# Antibody Fv variants against a PqqD family chaperone

The target is the lasso peptide biosynthesis PqqD family chaperone.

Target sequence: MSHTFALMPHVSLAETDDGAVLLHERTGRYWQLNATGLSVLRRLTGGDTPEQAASALASQHALPETRARDDVAALLASLRSADLLRESR

Starting Fv, numbered sequentially along each chain: VH: QVQLVQSGAEVKKPGSSVKVSCKASGYTFTSYMISWVRQAPGQGLEYLGYIFPKYGNANYNDKFKGRVTITADKSTSTAYMELSSLRSEDTAVYYCARANPYSPWDHLDVWGQGTMVTVSS VL: DVVMTQSPLSLPVTLGQPASISCRSSQSLDHLLGNTSLYWFQQRPGQSPRRLIYKVSNRDSGVPDRFSGSGSGTDFTLKISRVEAEDVGVYYCMQELQNRRTFGQGTKLEIK

Here is the predicted structure of the unmutated complex.
């Protein structure tokens, strides 16, 4: 299956002590992820569908699937609206 | 050891511009953002925006609608905030403060001494 | 924008007694995948603001342990277990959500 998500070209990712920062190099806007959020982002850019990333999140943290799905969807929506992430084919 | 030292007080007329400086020392200037916050007399704090000197990009509070310009000079480790089309409502103490985006929750840890800007006719 | 509402706005306290300041956000600051940033600042008369608390409950270096922060979601609290004369000033909460920062209106703490 083709990968479905990629960081935008103007985005830099820097790992931090407990997560990561995504910086939009043109606007100076940024988004901070904790370690769990970075793991989800890496799954998505590595080819996971949102459903697959959510299932992994739910399993690792003993969460309801619906909660994990909502959190992944909210993350995706935020990153896309901030022009940090795109759907790629 | 970490210090932010700001330029001195200014008195300005409505319609003019002011540029406040914030000189950093005691740390790697390009590794931290510089934020700007103001406080009108007897009022609370209002966030204006920030710059990340490593990339030279800035982000602004939309309420100022392009009246604020934030810049940085890496060679002098100095950030600047310029406010144009001054109004009497812009009379305030203007603060710079440091922020570290690479250490989450470590924002606005060190503040400058403040710069009083008075706008009067 | 996220609105931060503090209460009370004026807080007279007897020396040695506890004080509690509430800060409420217009939307939840809870994020499983992202960092929640809720800060408390103290501004003594005539001084620049000073950060007291970061990450809801973590005290900065040099901040006395009589200060504590707590809360989640939309409701956050700064407590001072025993108010001392040096605690006079204005206290501000600040949120940072998705690169946006807003302060509460401030709470003026006075000794009565």
């Amino acid at each position: 299956m083709s990968h479905t998500f990629a960081l935008m070209p103007h985005v830099s990712l820097a790992e931090t002590d407990d997560g990561a920062v995504l910086l939009h190099e043109r606007t100076g806007r940024y988004w901070q992820l904790n370690a769990t959020g970075l793991s989800v982002l890496r799954r998505l850019t590595g080819g996971d569908t949102p459903e697959q990333a959510a299932s992994a999140l739910a399993s690792q943290h003993a969460l309801p699937e619906t909660r994990a799905r909502d959190d992944v969807a909210a993350l995706l929506a935020s990153l896309r609206s901030a022009d940090l992430l795109r759907e790629s084919r | 050891q970490v210090q932010l030292v700001q330029s001195g007080a200014e008195v300005k007329k409505p319609g003019s511009s002011v540029k406040v400086s914030c000189k950093a020392s005691g740390y790697t200037f390009t590794s931290y953002m510089i934020s700007w916050v103001r406080q009108a007399p007897g009022q609370g704090l209002e966030y204006l925006g920030y710059i990340f000197p490593k990339y030279g990009n800035a982000n602004y509070n939309d309420k100022f609608k392009g009246r604020v310009t934030i810049t940085a000079d890496k060679s002098t480790s100095t950030a600047y905030m310029e406010l144009s089309s001054l109004r009497s409502e812009d009379t305030a103490v203007y603060y710079c403060a440091r922020a570290n985006p690479y250490s989450p929750w470590d924002h606005l840890d060190v503040w400058g001494q403040g710069t009083m800007v008075t706008v009067s006719s | 924008d996220v609105v931060m509402t503090q209460s009370p706005l004026s807080l007279p306290v007897t020396l040695g007694q506890p004080a509690s300041i509430s800060c409420r956000s217009s939307q939840s600051l809870d994020h499983l995948l992202g960092n929640t940033s809720l800060y408390w600042f103290q501004q003594r008369p005539g001084q620049s603001p000073r950060r007291l608390i970061y990450k809801v409950s973590n005290r900065d270096s040099g901040v006395p342990d009589r200060f504590s922060g707590s809360g989640s979601g939309t409701d956050f609290t700064l407590k001072i277990s025993r108010v001392e004369a040096e605690d006079v000033g204005v206290y501000y909460c600040m949120q940072e959500l998705q690169n946006r920062r807003t302060f509460g209106q401030g709470t003026k703490l006075e000794i009565k």

All structures and binding outcomes here are computed predictions, not experimental measurements.

## Trial 1: VL Q98N

The replacement shortens VL Q98, a CDR-L3 residue resting against target W31. Predicted binding is essentially unchanged, and the starting design stays. N98 makes no lasting target contact, suggesting that the glutamine's packing contributes little here.

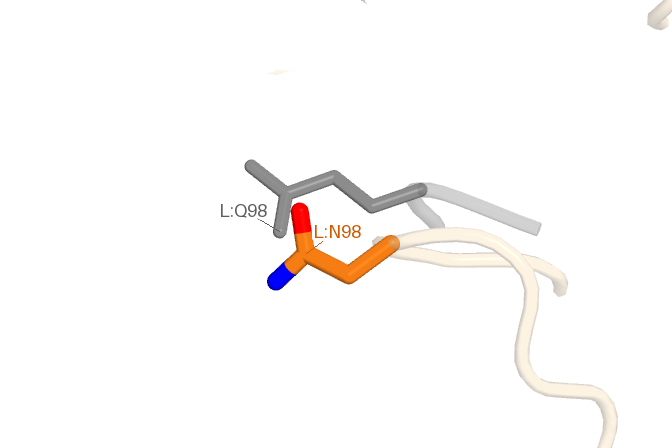
VL Q98N is overlaid on the new pose, old side chain gray and new orange, with no target residue (otherwise blue) near enough to draw. Only one of the repeated predictions is pictured each time, with dashes for its possible hydrogen bonds; a bond that most other predictions lack is treated as absent in the text.

## Trial 2: VH N59R/VL N35D

VH N59 in CDR-H2 grazes target T27 and R29, while VL N35 in CDR-L1 lies against target N34. The pair scores level with the start and is not kept. D35 forms a backbone hydrogen bond with target Q32, and R59 meets target R29, where charge repulsion may offset the added packing.

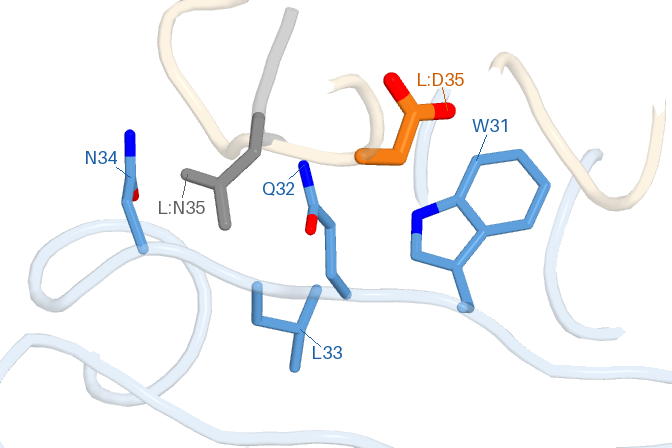
VL N35D is shown with target W31, Q32, L33 and N34.

## Trial 3: VH Y102I

VH Y102 in CDR-H3 contacts target A14. With isoleucine there, computed binding hardly moves, so tyrosine stays. I102 still reaches A14, a small nonpolar residue that apparently needs no aromatic partner.

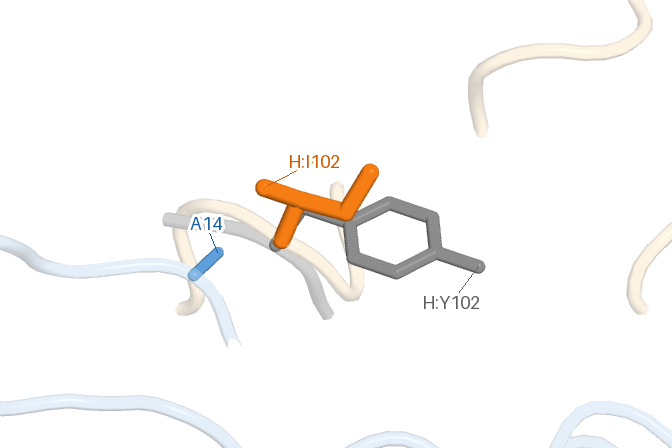
VH Y102I is overlaid on the new pose beside target A14.

## Trial 4: VH P101S

Serine replaces VH P101, which lightly brushes target V21 and Y30 from CDR-H3. The variant scores about the same as the start and is set aside. S101 has no stable target partner, though VH P104 now meets target Y30. The proline's rigidity seems dispensable.

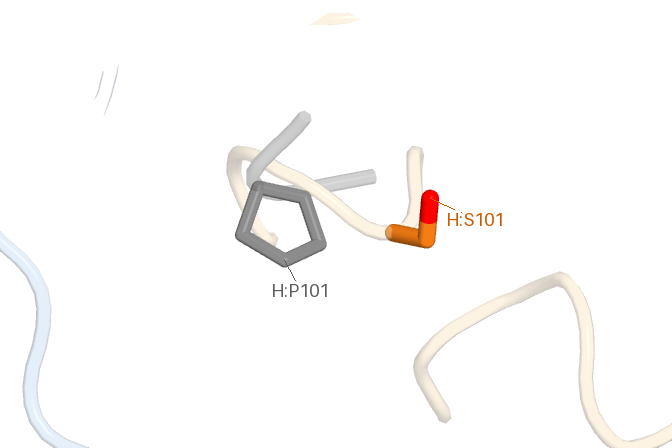
VH P101S is overlaid on the new pose, with no target residue in range.

## Trial 5: VL R101Y

VL R101 in CDR-L3 hydrogen-bonds to target Y30. Tyrosine leaves predicted binding much as it was and is not adopted. The bond disappears, but new ones may compensate, from VL E96 to target Q32 and from VL N99 to the target G28 backbone.

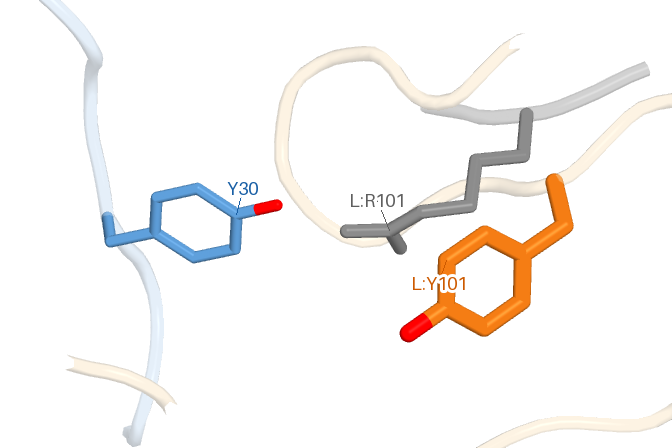
VL R101Y is shown with target Y30.

## Trial 6: VH N57T/N59L

In CDR-H2, VH N57 rests on target T27, and VH N59 skims target T27 and R29. Replacing both makes no clear difference to computed binding, and neither change is kept. T57 contacts target R26 and T27 while L59 meets target R29, but this extra packing appears to bring little net benefit.

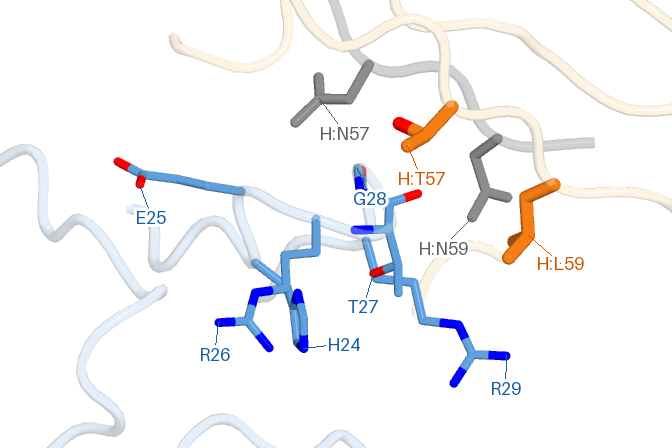
VH N57T/N59L is shown along target H24 through R29.

## Trial 7: VH H107I

Isoleucine replaces VH H107, a CDR-H3 residue lying against target Y30. Predicted binding holds steady, and the start remains the best design so far. I107 loses the contact, while VH P101 picks up target Y30 and VH Y102 reaches target V21, perhaps balancing losses here and elsewhere.

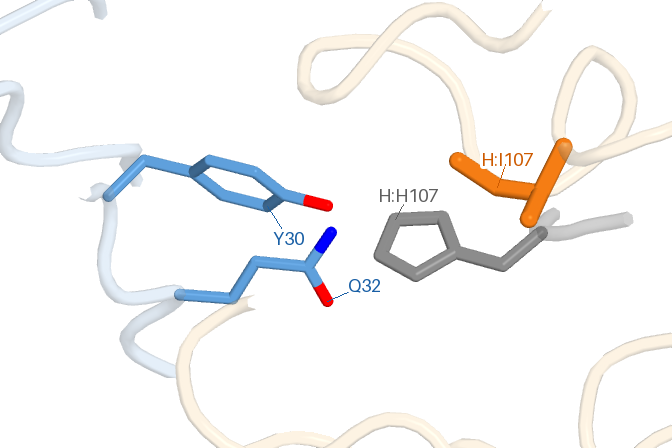
VH H107I is shown with target Y30 and Q32.

## Trial 8: VH Y50F/VL N35D

VH Y50 in CDR-H2 sits against target G28 and hydrogen-bonds to its backbone, while VL N35 contacts target N34. The pair is predicted to weaken binding and is dropped. The modelled pose is too uncertain to assign contacts. Because N35D is tolerated in trial 2, loss of the tyrosine hydroxyl is the likelier cause, though Y50F is not tested alone.

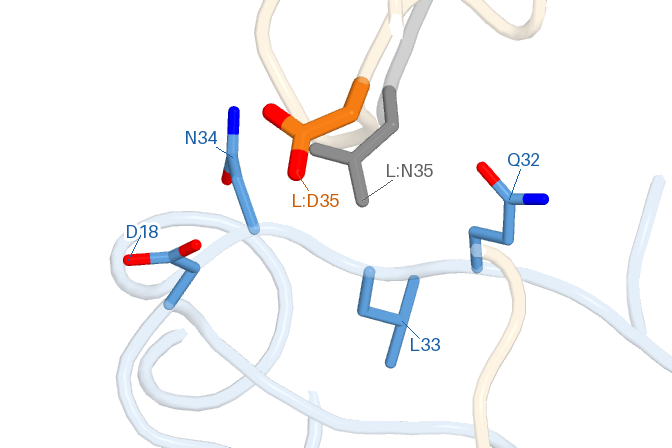
VL N35D is shown with target D18, Q32, L33 and N34.

## Trial 9: VL G34V

VL G34 in CDR-L1 makes only glancing contact with target Q32, L33 and N34. With valine, predicted binding is far stronger, and this becomes the best design so far. V34 adds just a faint contact with target L75, so contacts do not explain the large gain. The branched residue may restrict a flexible loop to a suitable shape.

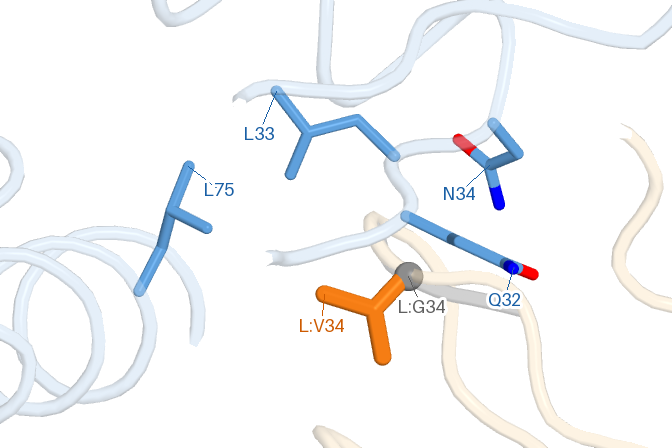
VL G34V is shown with target Q32, L33, N34 and L75.

## Trial 10: VL L33W

VL L33 in CDR-L1 nestles among target helix residues T36, G37, L57, D71 and L75, and shares a backbone hydrogen bond with target N34. The tryptophan variant scores below the best design so far, so leucine stays. W33 keeps these contacts and adds target V40, but VL L32 loses target L57. The bulky ring may disturb the loop's fit.

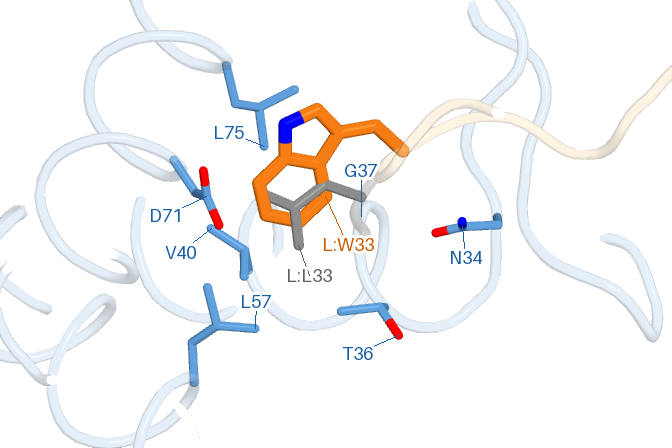
VL L33W is shown among target N34, T36, G37, V40, L57, D71 and L75.

## Trial 11: VH N57V/VL N99D

VH N57 now contacts target R26 and T27 and hydrogen-bonds to the R26 backbone, while VL N99 in CDR-L3 rests on target Y30. Computed binding goes up, and both replacements are carried forward. V57 lies along target E25 through G28. D99 forms a salt bridge with target R29 and a hydrogen bond to the target Y30 backbone. Broader packing and charge pairing could each help, but their effects are not separated.

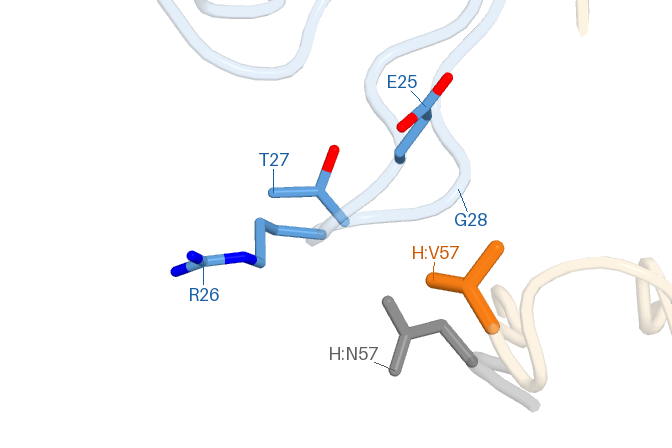
VH N57V is shown with target E25, R26, T27 and G28.

## Trial 12: VH H107S

VH H107 only brushes target Y30 in the best design so far. Serine scores about equally and is not retained. Like isoleucine earlier, it makes no persistent target contact, suggesting that this position contributes little.

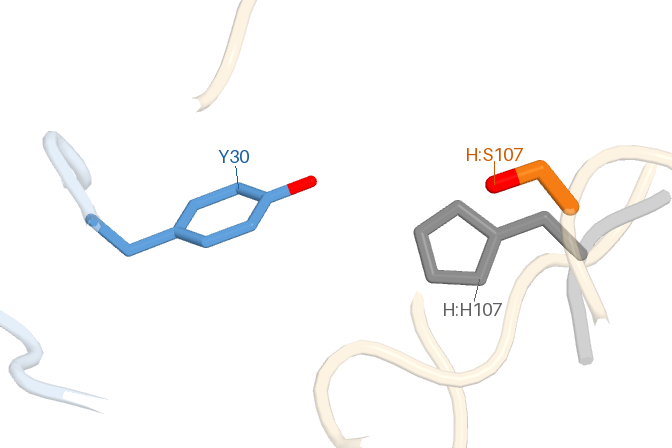
VH H107S is shown with target Y30.

## Trial 13: VL L33S/Q98Y

VL L33 occupies the site between the target's helices, and VL Q98 leans on target W31. Predicted binding is weaker with both replaced, and the pair is discarded. Y98 keeps W31 and adds target S78. S33 retains its backbone bond to target N34 but packs only against target L75. Lost nonpolar burial is a plausible cause, although the tyrosine may share responsibility.

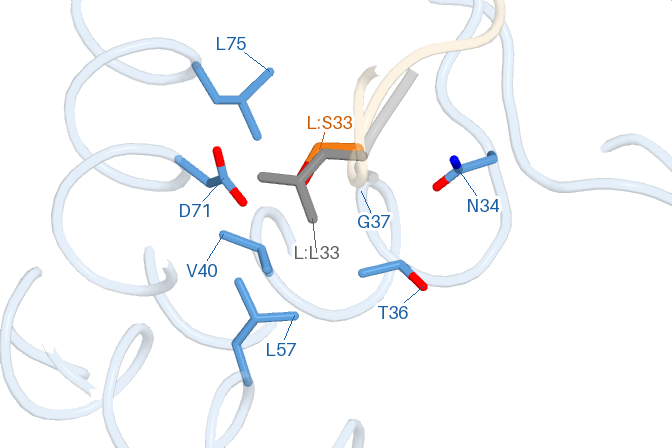
VL L33S is shown among target N34, T36, G37, V40, L57, D71 and L75.

## Trial 14: VL Q98N

VL Q98, still against target W31, is shortened again, now alongside VH N57V and VL G34V/N99D. The variant scores above the best design so far and takes its place. N98 keeps W31 and forms hydrogen bonds with target Q32, while VL D99 pairs backbone to backbone with target Y30. Since the same replacement is neutral in trial 1, the intervening changes probably position CDR-L3 to bond along this strand.

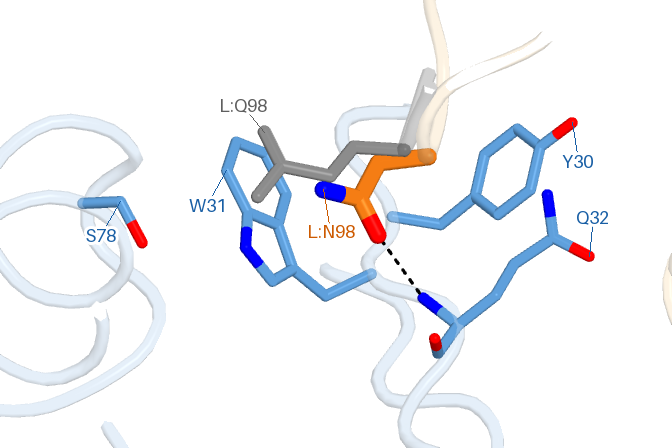
VL Q98N is shown with target Y30, W31, Q32 and S78.

## Trial 15: VL V34Y/R100K

VL V34 lightly touches target W31 through N34 and L75, while VL R100 in CDR-L3 lies near the similarly charged target R29. Computed binding is little changed, and the pair is not kept. Y34 packs against target W31, L33 and L75, and its backbone bonds to target N34. K100 preserves the positive charge. Replacing glycine at VL 34 may matter more than adding contacts there.

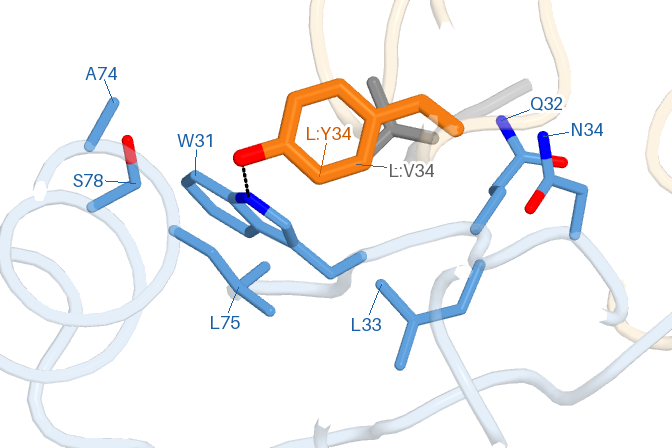
VL V34Y is shown with target W31 through N34, A74, L75 and S78.

## Trial 16: VH Y50N/VL D99L

VH Y50 contacts target G28 and Y30 and bonds to the G28 backbone. VL D99 pairs with target R29 and bonds to the target Y30 backbone. Computed binding goes down, so both residues stay. N50 has no steady partner on the target, and L99 keeps only packing against Y30. Lost polar bonds at either position could account for the decline.

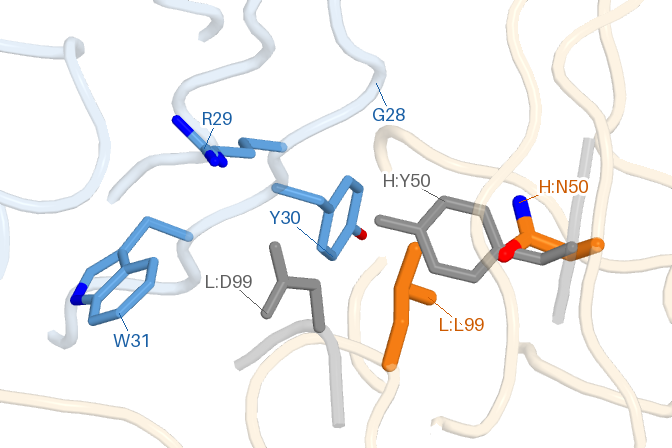
VH Y50N/VL D99L is shown with target G28, R29, Y30 and W31.

## Trial 17: VL R100M

Methionine removes the positive charge that VL R100 holds near target R29. The replacement is predicted to weaken binding and is not adopted. M100 makes no lasting target contact. Relieving repulsion would be expected to help, so the contacts leave this result unexplained. Since lysine is tolerated alongside V34Y, the charge may support the antibody's own loop structure.

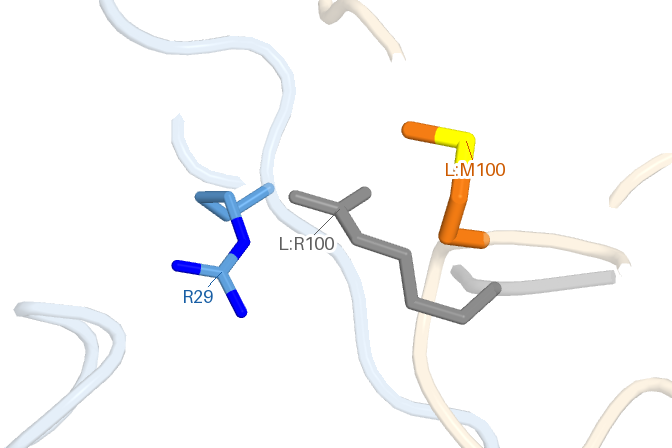
VL R100M is shown with target R29.

## VH N57V/VL G34V/Q98N/N99D

The best design overall comes from trial 14, and its predicted binding is far stronger than that of the start.

Final Fv: VH: QVQLVQSGAEVKKPGSSVKVSCKASGYTFTSYMISWVRQAPGQGLEYLGYIFPKYGVANYNDKFKGRVTITADKSTSTAYMELSSLRSEDTAVYYCARANPYSPWDHLDVWGQGTMVTVSS VL: DVVMTQSPLSLPVTLGQPASISCRSSQSLDHLLVNTSLYWFQQRPGQSPRRLIYKVSNRDSGVPDRFSGSGSGTDFTLKISRVEAEDVGVYYCMQELNDRRTFGQGTKLEIK

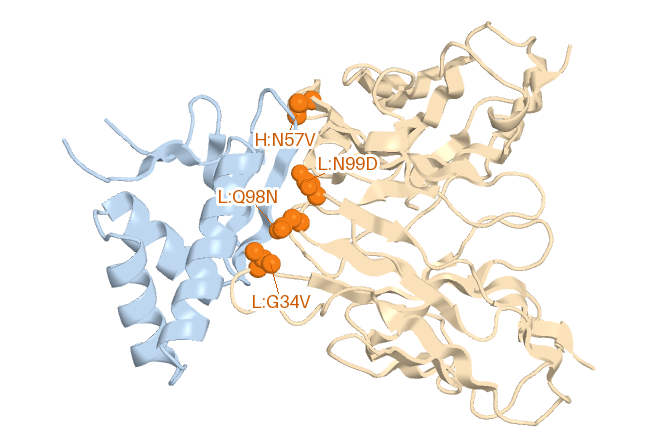
The final complex has the target in pale blue and the Fv in pale orange, with side chains that differ from the start as orange spheres.

## What the predictions favor

The predictions favor light-chain loops that hydrogen-bond along the target strand from R29 to N34. In CDR-L3, this means an acidic VL D99 opposite target R29 and, with the other retained replacements present, the short amide of VL N98 beside target Q32. CDR-L1 does best with a medium-sized nonpolar leucine at VL 33, against the target's helices, and valine rather than glycine at VL 34.

In CDR-H2, the favored arrangement has VH Y50 bonding to the target G28 backbone and a compact VH V57 along the adjoining target loop, although the valine's benefit is not separated from that of VL D99. VH 101, 102 and 107 and VL 101 tolerate the replacements tried.

The predictions argue against tryptophan at VL 33 and methionine in place of the positive charge at VL 100. Paired replacements also caution against serine at VL 33 and against losing VH Y50 or VL D99. Additional contacts alone do not reliably strengthen predicted binding.